Side-chain swaps in a minibinder against YfiB

The target was the OmpA-like domain of the Pseudomonas aeruginosa outer-membrane lipoprotein YfiB: EGWEFGMSSKVLFGNNLDRLNPDSRNTLTKIARALLAVDIDKVRLEGHTDNYGDEGYNQKLSERRAESVAAVFREAGMPAANIEVRGLGMSKPVADNKTRAGRSENRRVAIIVPAE

The starting design was an 89-residue minibinder: MVSLKEFISEDVYNKIPEEIKEKLEKVLNELVKKNPKKKEIYKRAIMKSKFFFVYVGGVAFNPKVKFNNPSKEEEEIIEDFREEVKKNQ

Computed backbone of the complex, before any changes:
């Protein structure tokens, strides 16, 4: 399924629910511009949480977080129709939710570039 | 010393944000310094695929970046980049 780059929610949002901090907006803009520089103009953005808290709330939060990243990609020039946003809540862990380190890894937004 | 211009077209080089060029060049220079004979291997792989190029640039920011279905050659390059990035963290 192409290429995947995960960014920690702590790095992206700090203590905010879904508002990107300025440094993270800057980094995301650079990523979007690098993709566009090589004519990659389609991405899928997936929000993920750990398993703490309400599943429905986590689903909505993860979608809002992915949308915040999508807004930066649109501002950088990526066509809105080419940006797919998915909130996956706690449904797709990549690490052990029983550990603090694992939960931190699960709290992320994934940037996915489809295969050619 | 390695310039990213040896690996990508001038047009692409001029479009990529400066910080990404700097980070990628730094990693490439250290890798080629360690093993000069791999320079052409890295160059060929990067020039062959824009997706692989963006991927190795992404590894410079986060060594956990995943590239799906890499060739054996790509797997070796990926490991070289990840190990070098870890040293600088």
């Amino acid at each position: 399924e192409g290429w995947e780059f995960g960014m920690s929610s702590k790095v992206l949002f700090g203590n905010n629910l879904d508002r990107l901090n300025p440094d993270s907006r800057n980094t995301l803009t650079k990523i979007a511009r690098a993709l566009l520089a090589v004519d990659i103009d389609k991405v899928r953005l997936e929000g993920h949480t750990d398993n703490y808290g309400d599943e429905g709330y986590n689903q909505k939060l993860s979608e809002r977080r992915a949308e915040s990243v999508a807004a930066v990609f649109r501002e950088a020039g990526m066509p809105a129709a080419n940006i797919e946003v998915r909130g996956l809540g706690m449904s797709k862990p990549v690490a052990d939710n029983k550990t603090r380190a694992g939960r931190s890894e699960n709290r992320r937004v994934a940037i996915i570039v489809p295969a050619e | 010393m390695v310039s990213l211009k040896e690996f990508i077209s001038e047009d692409v080089y001029n479009k990529i944000p400066e910080e990404i060029k700097e980070k990628l060049e730094k990693v490439l220079n250290e890798l080629v310094k360690k093993n000069p004979k791999k320079k052409e291997i890295y160059k060929r792989a990067i020039m062959k695929s824009k997706f692989f190029f963006v991927y190795v640039g992404g590894v410079a920011f986060n060594p956990k970046v995943k590239f799906n279905n890499p060739s054996k050659e790509e797997e070796e390059i990926i490991e070289d980049f990840r190990e070098e990035v870890k040293k600088n963290q």

The site combined a target helix, carrying K30, A34, L35, A37 and V38, with a strand running through W3, E4, F5 and G6. The binder's fourth helix lay against hydrophobic residues from both. Its first two helices approached the target helix, while its first strand formed backbone hydrogen bonds with target G2 and E4.

Every structure here, like every gain, loss or tie, was computed rather than measured. Each trial was built on the best design so far and compared with it, and swaps always refer to the binder.

Trial 1 made the swap F67V, and predicted binding stayed about the same. F67, on the binder's first strand, had rested against target W3. With the smaller valine, the complex could not be modelled reliably, so the contacts did not explain the tie. The starting design stayed.

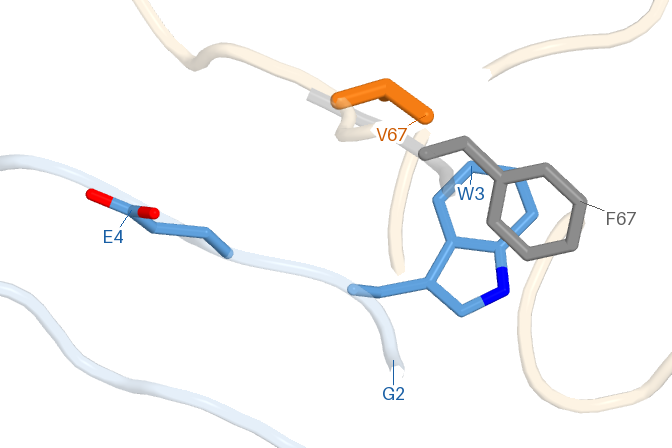
F67V near target G2, W3 and E4, with the old side chain gray, the new one orange and target residues blue. Dashes in these pictures mark polar contacts in a single prediction; the discussion ignores those that don't recur across predictions.

Trial 2 paired F67V with N68K and gave neither a better nor a poorer predicted binder. Binder N68 had touched target E1 and hydrogen-bonded to the backbone of G2. Where the longer, charged lysine went was uncertain, and neither swap was kept.

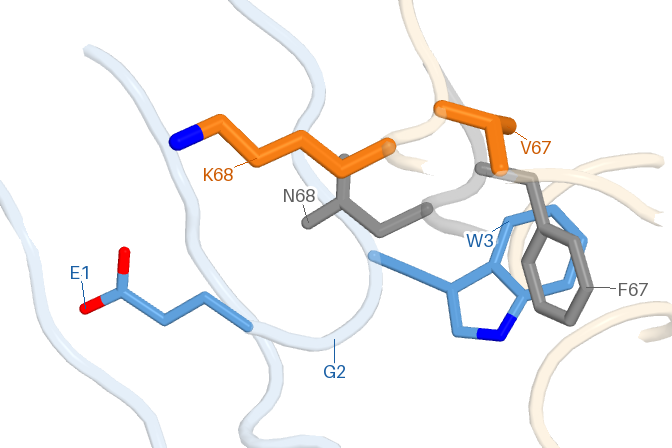
N68K and F67V beside target E1, G2 and W3.

Trial 3, with N62D, K66F and N68K, produced a poorer predicted binder. The original loop and strand residues had hydrogen-bonded to the target backbone at G6, E4 and G2, respectively. Changing them together may have disturbed that alignment, but the variant's placement was too doubtful to tell.

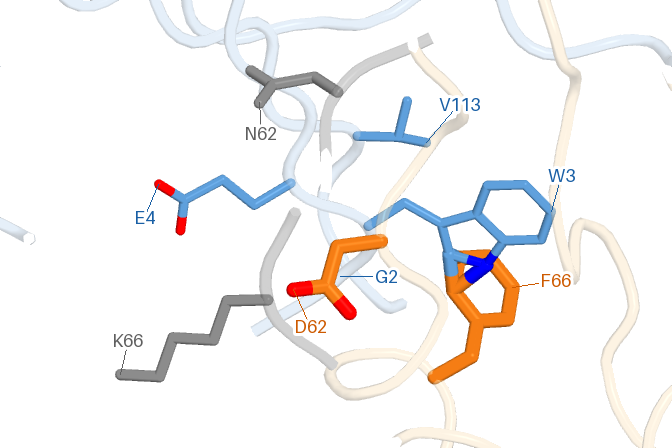
K66F and N62D near target G2, W3, E4 and V113, with the old binder laid onto the new pose.

Trial 4 combined Y55K, V65I and N68K, and the result was a better predicted binder. In the binder's fourth helix, K55 lay against target W3 as the tyrosine had, and in the following loop I65 kept valine's contact with target F5. Binder K68 gave up the hydrogen bonds to target G2 and settled against E4. A positive side chain plausibly suited that acidic neighbor, though no swap could be credited alone. All three were carried forward.

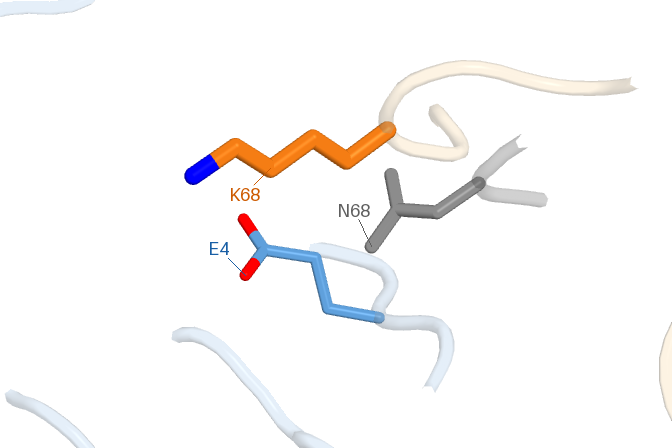
N68K beside target E4, with the old binder laid onto the new pose.

Trial 5 introduced I65P, K66F and N88K, making a far poorer predicted binder. Binder I65 had leaned on target F5, K66 had only grazed the target, and N88, in the fifth helix, had made no lasting contact. No dependable arrangement emerged. Proline restricts the backbone and lacks an amide hydrogen, so it may have distorted the approach to the binder's strand.

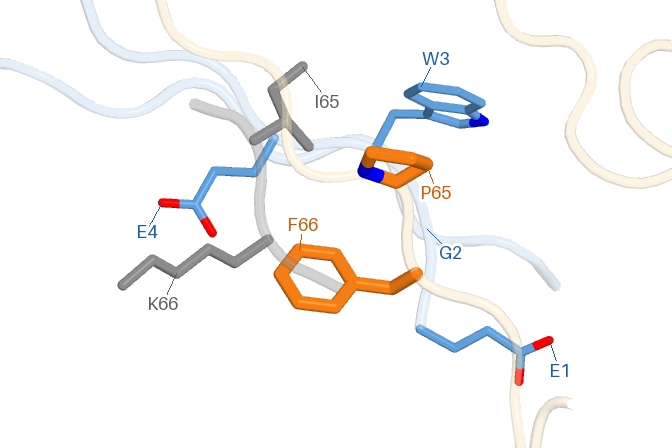
K66F and I65P near target E1, G2, W3 and E4, with the old binder laid onto the new pose.

In trial 6, V54I and F67E also gave a much poorer predicted binder. Binder V54 had sat against target W3 and L35, and binder F67 against target W3 and F5. The new contacts were uncertain, but isoleucine may have crowded a snug position, and glutamate would have brought a charge to an aromatic surface.

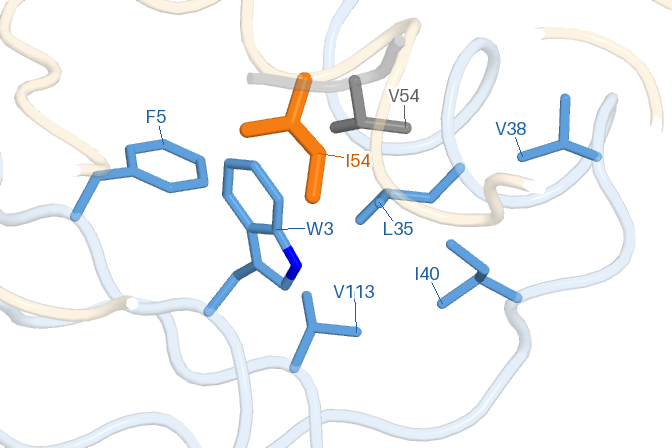
V54I among target W3, F5, L35, V38, I40 and V113.

Trial 7 tried K50R with F67V, and this was a far poorer predicted binder, with no trustworthy placement. K50, in the binder's fourth helix, had lain along target V38 and I40, which may suit lysine's flexible carbon chain better than arginine's broad tip. F67V had been tolerated earlier, but here it also put a contact with target F5 at risk, so either swap could have mattered.

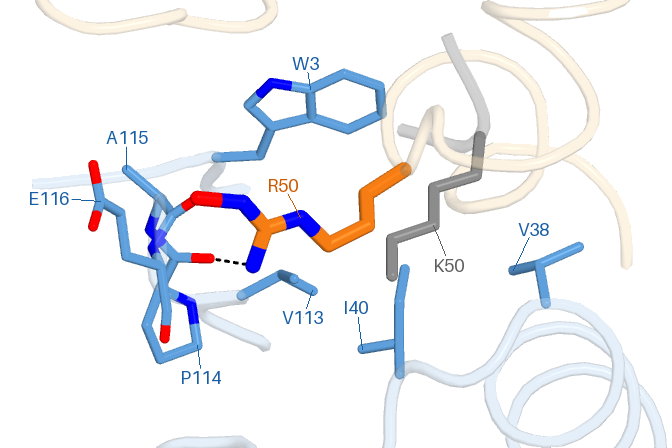
K50R near target W3, V38, I40, V113 and E116.

Trial 8, I16M with K66M, yielded a much poorer predicted binder. Binder I16, in the loop after the first helix, had touched target A37, while binder K66 had brushed the target strand and E105. Losing a branched side chain or a positive charge might have hurt, but the model was too uncertain to show a cause.

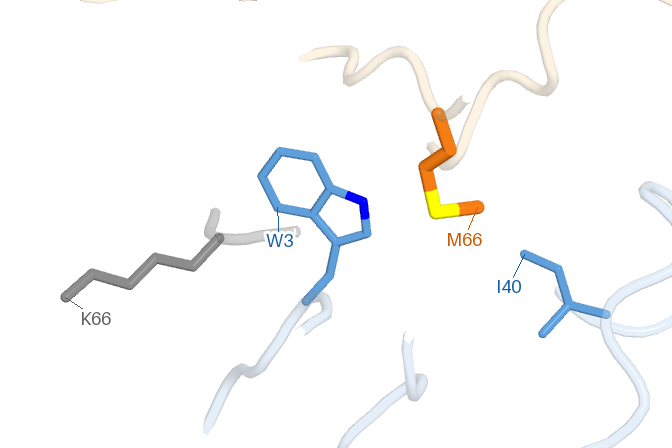
K66M with target W3 and I40, and the old binder laid onto the new pose.

Trial 9 brought in G57V and I65V and gave a far better predicted binder. G57, in the binder's fourth helix, had made no steady contact, whereas valine reached target K30 and A34. Binder F53 and V54 also gained contact with A34. Back as valine, position 65 touched target M7 instead of F5. The gain came even though binder F67 left target W3 and binder D11 approached the like-charged target D39. Filling the space beside a small alanine was a plausible reason, although the swaps were not tested separately. Both were kept.

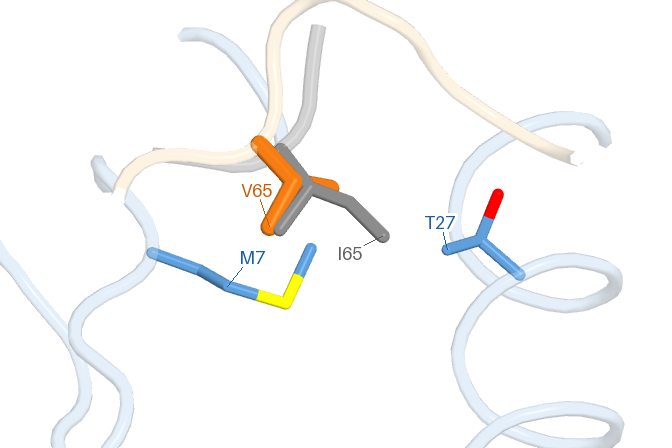
I65V near target M7 and T27, with the old binder laid onto the new pose.

Trial 10 made K15W, V54M and K68N, and a far poorer predicted binder resulted. Binder K15 and K68 had formed salt bridges with target D39 and E4, which neither replacement could make. Binder V54 had nestled among target F5, A34 and L35, where methionine may have been too long. Without a reliable complex, these explanations remained open.

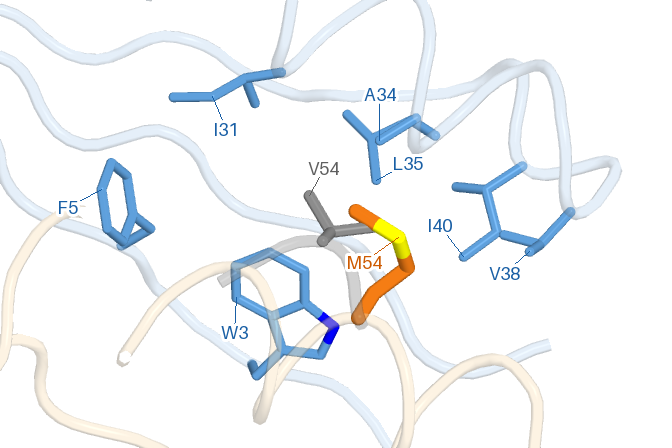
V54M among target W3, F5, I31, A34, L35, V38 and I40.

Trial 11 combined I16L and F67V, leaving predicted binding roughly unchanged. Leucine met target A37 more fully than isoleucine had, while valine lost phenylalanine's contact with target F5. Elsewhere, binder K50 gained a hydrogen bond to the backbone of target V38, and binder F51 and F53 lost target I40 and A34, respectively. The changes may have cancelled out, and neither swap was retained.

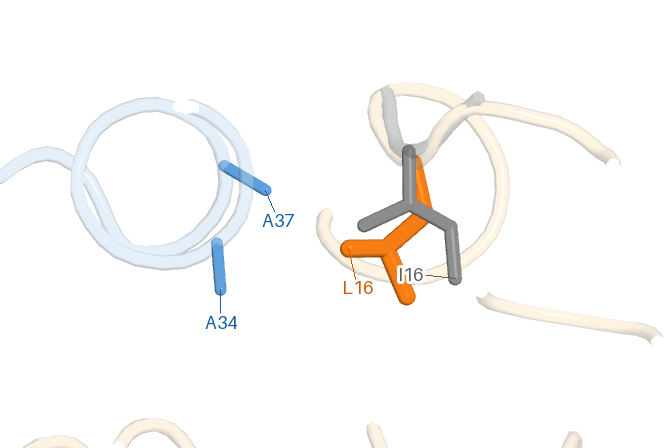
I16L beside target A34 and A37.

Trial 12 tested F67V alone and gave a comparable predicted binder. Phenylalanine had rested on target F5, whereas valine only skimmed E4 and F5. The ring therefore seemed to add little in this design, and the best design so far stood.

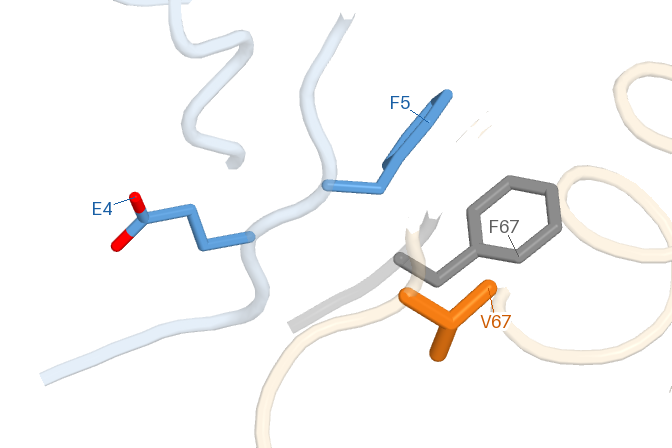
F67V beside target E4 and F5.

With I20W, F53V and K66N, trial 13 produced a far poorer predicted binder. In the binder's second helix, I20 had touched target K30, and tryptophan spread onto R33 and A34 as well. The smaller V53 kept target V38 but lost A34, and position 66 remained marginal. Binder P17 and V57 also parted from target R33 and K30, respectively, so the bulky ring may have made its contacts at its neighbors' expense.

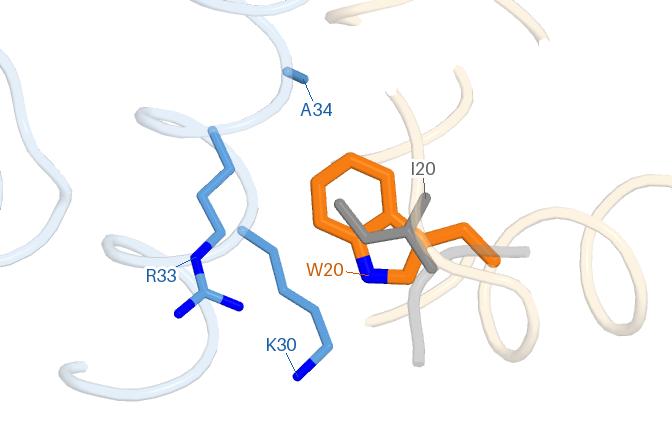
I20W against target K30, R33 and A34.

Trial 14 used E19Q, I20D and K66Q, and the design was a poorer predicted binder. The salt bridge to target K30 moved from binder position 19 to 20, and binder Q66 made a backbone hydrogen bond with target G6. However, binder P17, F53 and V57 again lost contacts along the target helix. The new polar interactions apparently did not repay that loss.

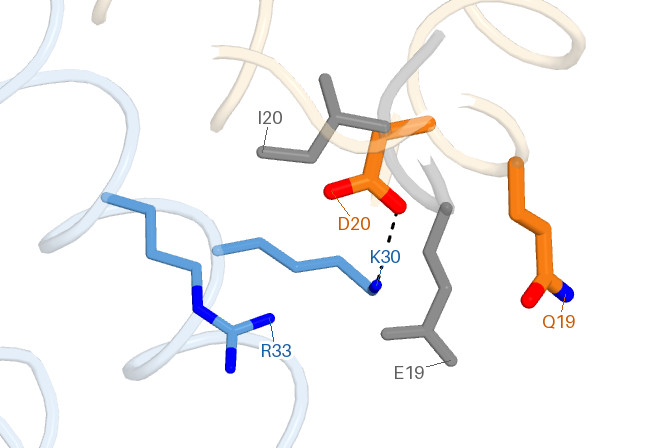
I20D and E19Q beside target K30 and R33.

Trial 15 made the single swap K55Y and gave a better predicted binder. Lysine had lain against target W3 and F5, yet the restored tyrosine only grazed W3, so direct contact did not explain the gain. Binder K66 acquired a salt bridge with target E105, suggesting an indirect effect on how the binder sat. The tyrosine was kept.

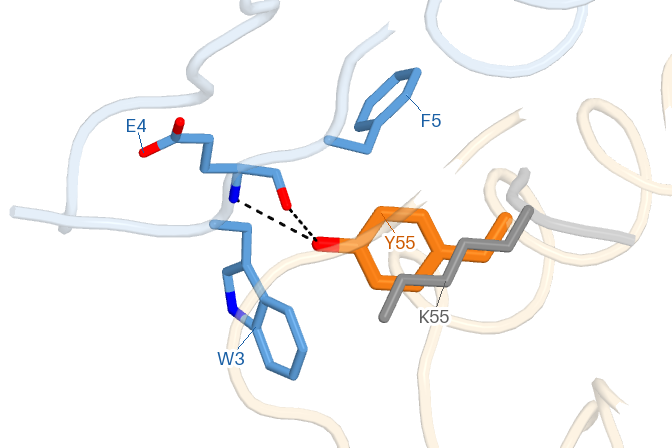
K55Y near target W3, E4 and F5.

Trial 16, K15I alone, gave a far poorer predicted binder. From the binder's first helix, K15 had touched target A37 and paired with the negative charge of D39. The variant could not be placed with confidence, but losing that salt bridge was a likely cause, since isoleucine is shorter and uncharged.

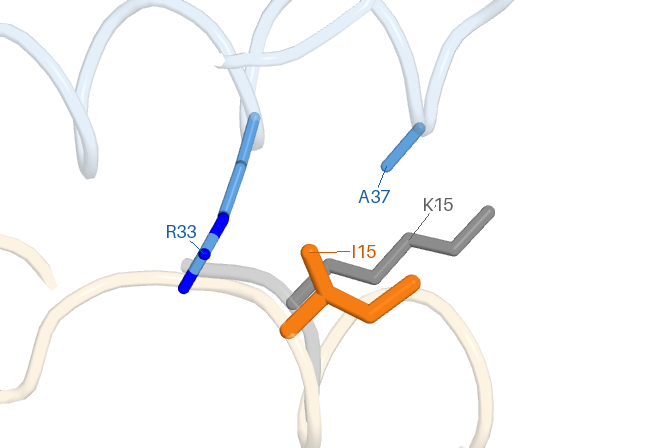
K15I near target R33 and A37, with the old binder laid onto the new pose.

The best design overall came from trial 15. It was a far better predicted binder than the start and had a confidently modelled interface. Because positions 55 and 65 had reverted, it differed only by G57V and N68K: MVSLKEFISEDVYNKIPEEIKEKLEKVLNELVKKNPKKKEIYKRAIMKSKFFFVYVVGVAFNPKVKFKNPSKEEEEIIEDFREEVKKNQ

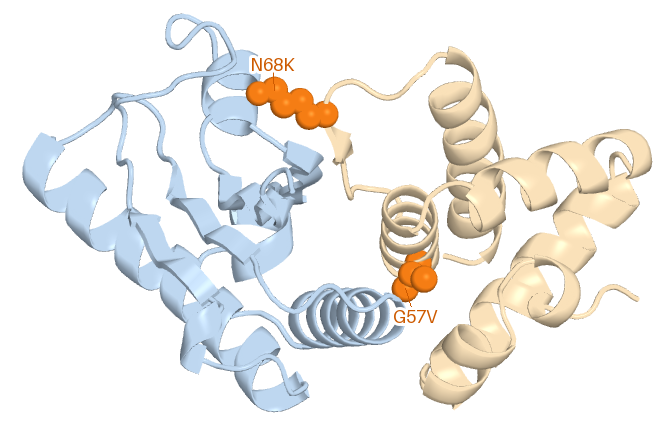
The whole final complex, with the target pale blue, the binder pale orange and side chains that differ from the start as orange spheres.

Taken together, the predictions favored a closely fitted, largely hydrophobic fourth helix. Binder F51 covered target W3, I40 and V113, while binder F53, V54 and V57 gathered around target A34, with aromatic rings at 51 and 53 and compact valines at 54 and 57. Tyrosine was preferred to lysine at 55.

Around that core, they favored complementary charges: binder K15, E19, K66 and K68 facing target D39, K30, E105 and E4, respectively, with the binder's strand also pairing with the target backbone. Of these, only K15 was tested alone. Position 67 accepted phenylalanine or valine when changed by itself.

The clearest thing to avoid was replacing K15 with a hydrophobic residue. With less certainty, because the swaps came in groups, the predictions also disfavored extra bulk at binder positions 20, 50 and 54, a smaller residue at 53, proline at 65, loss of lysine at 66, and acidic side chains at 20 or 67.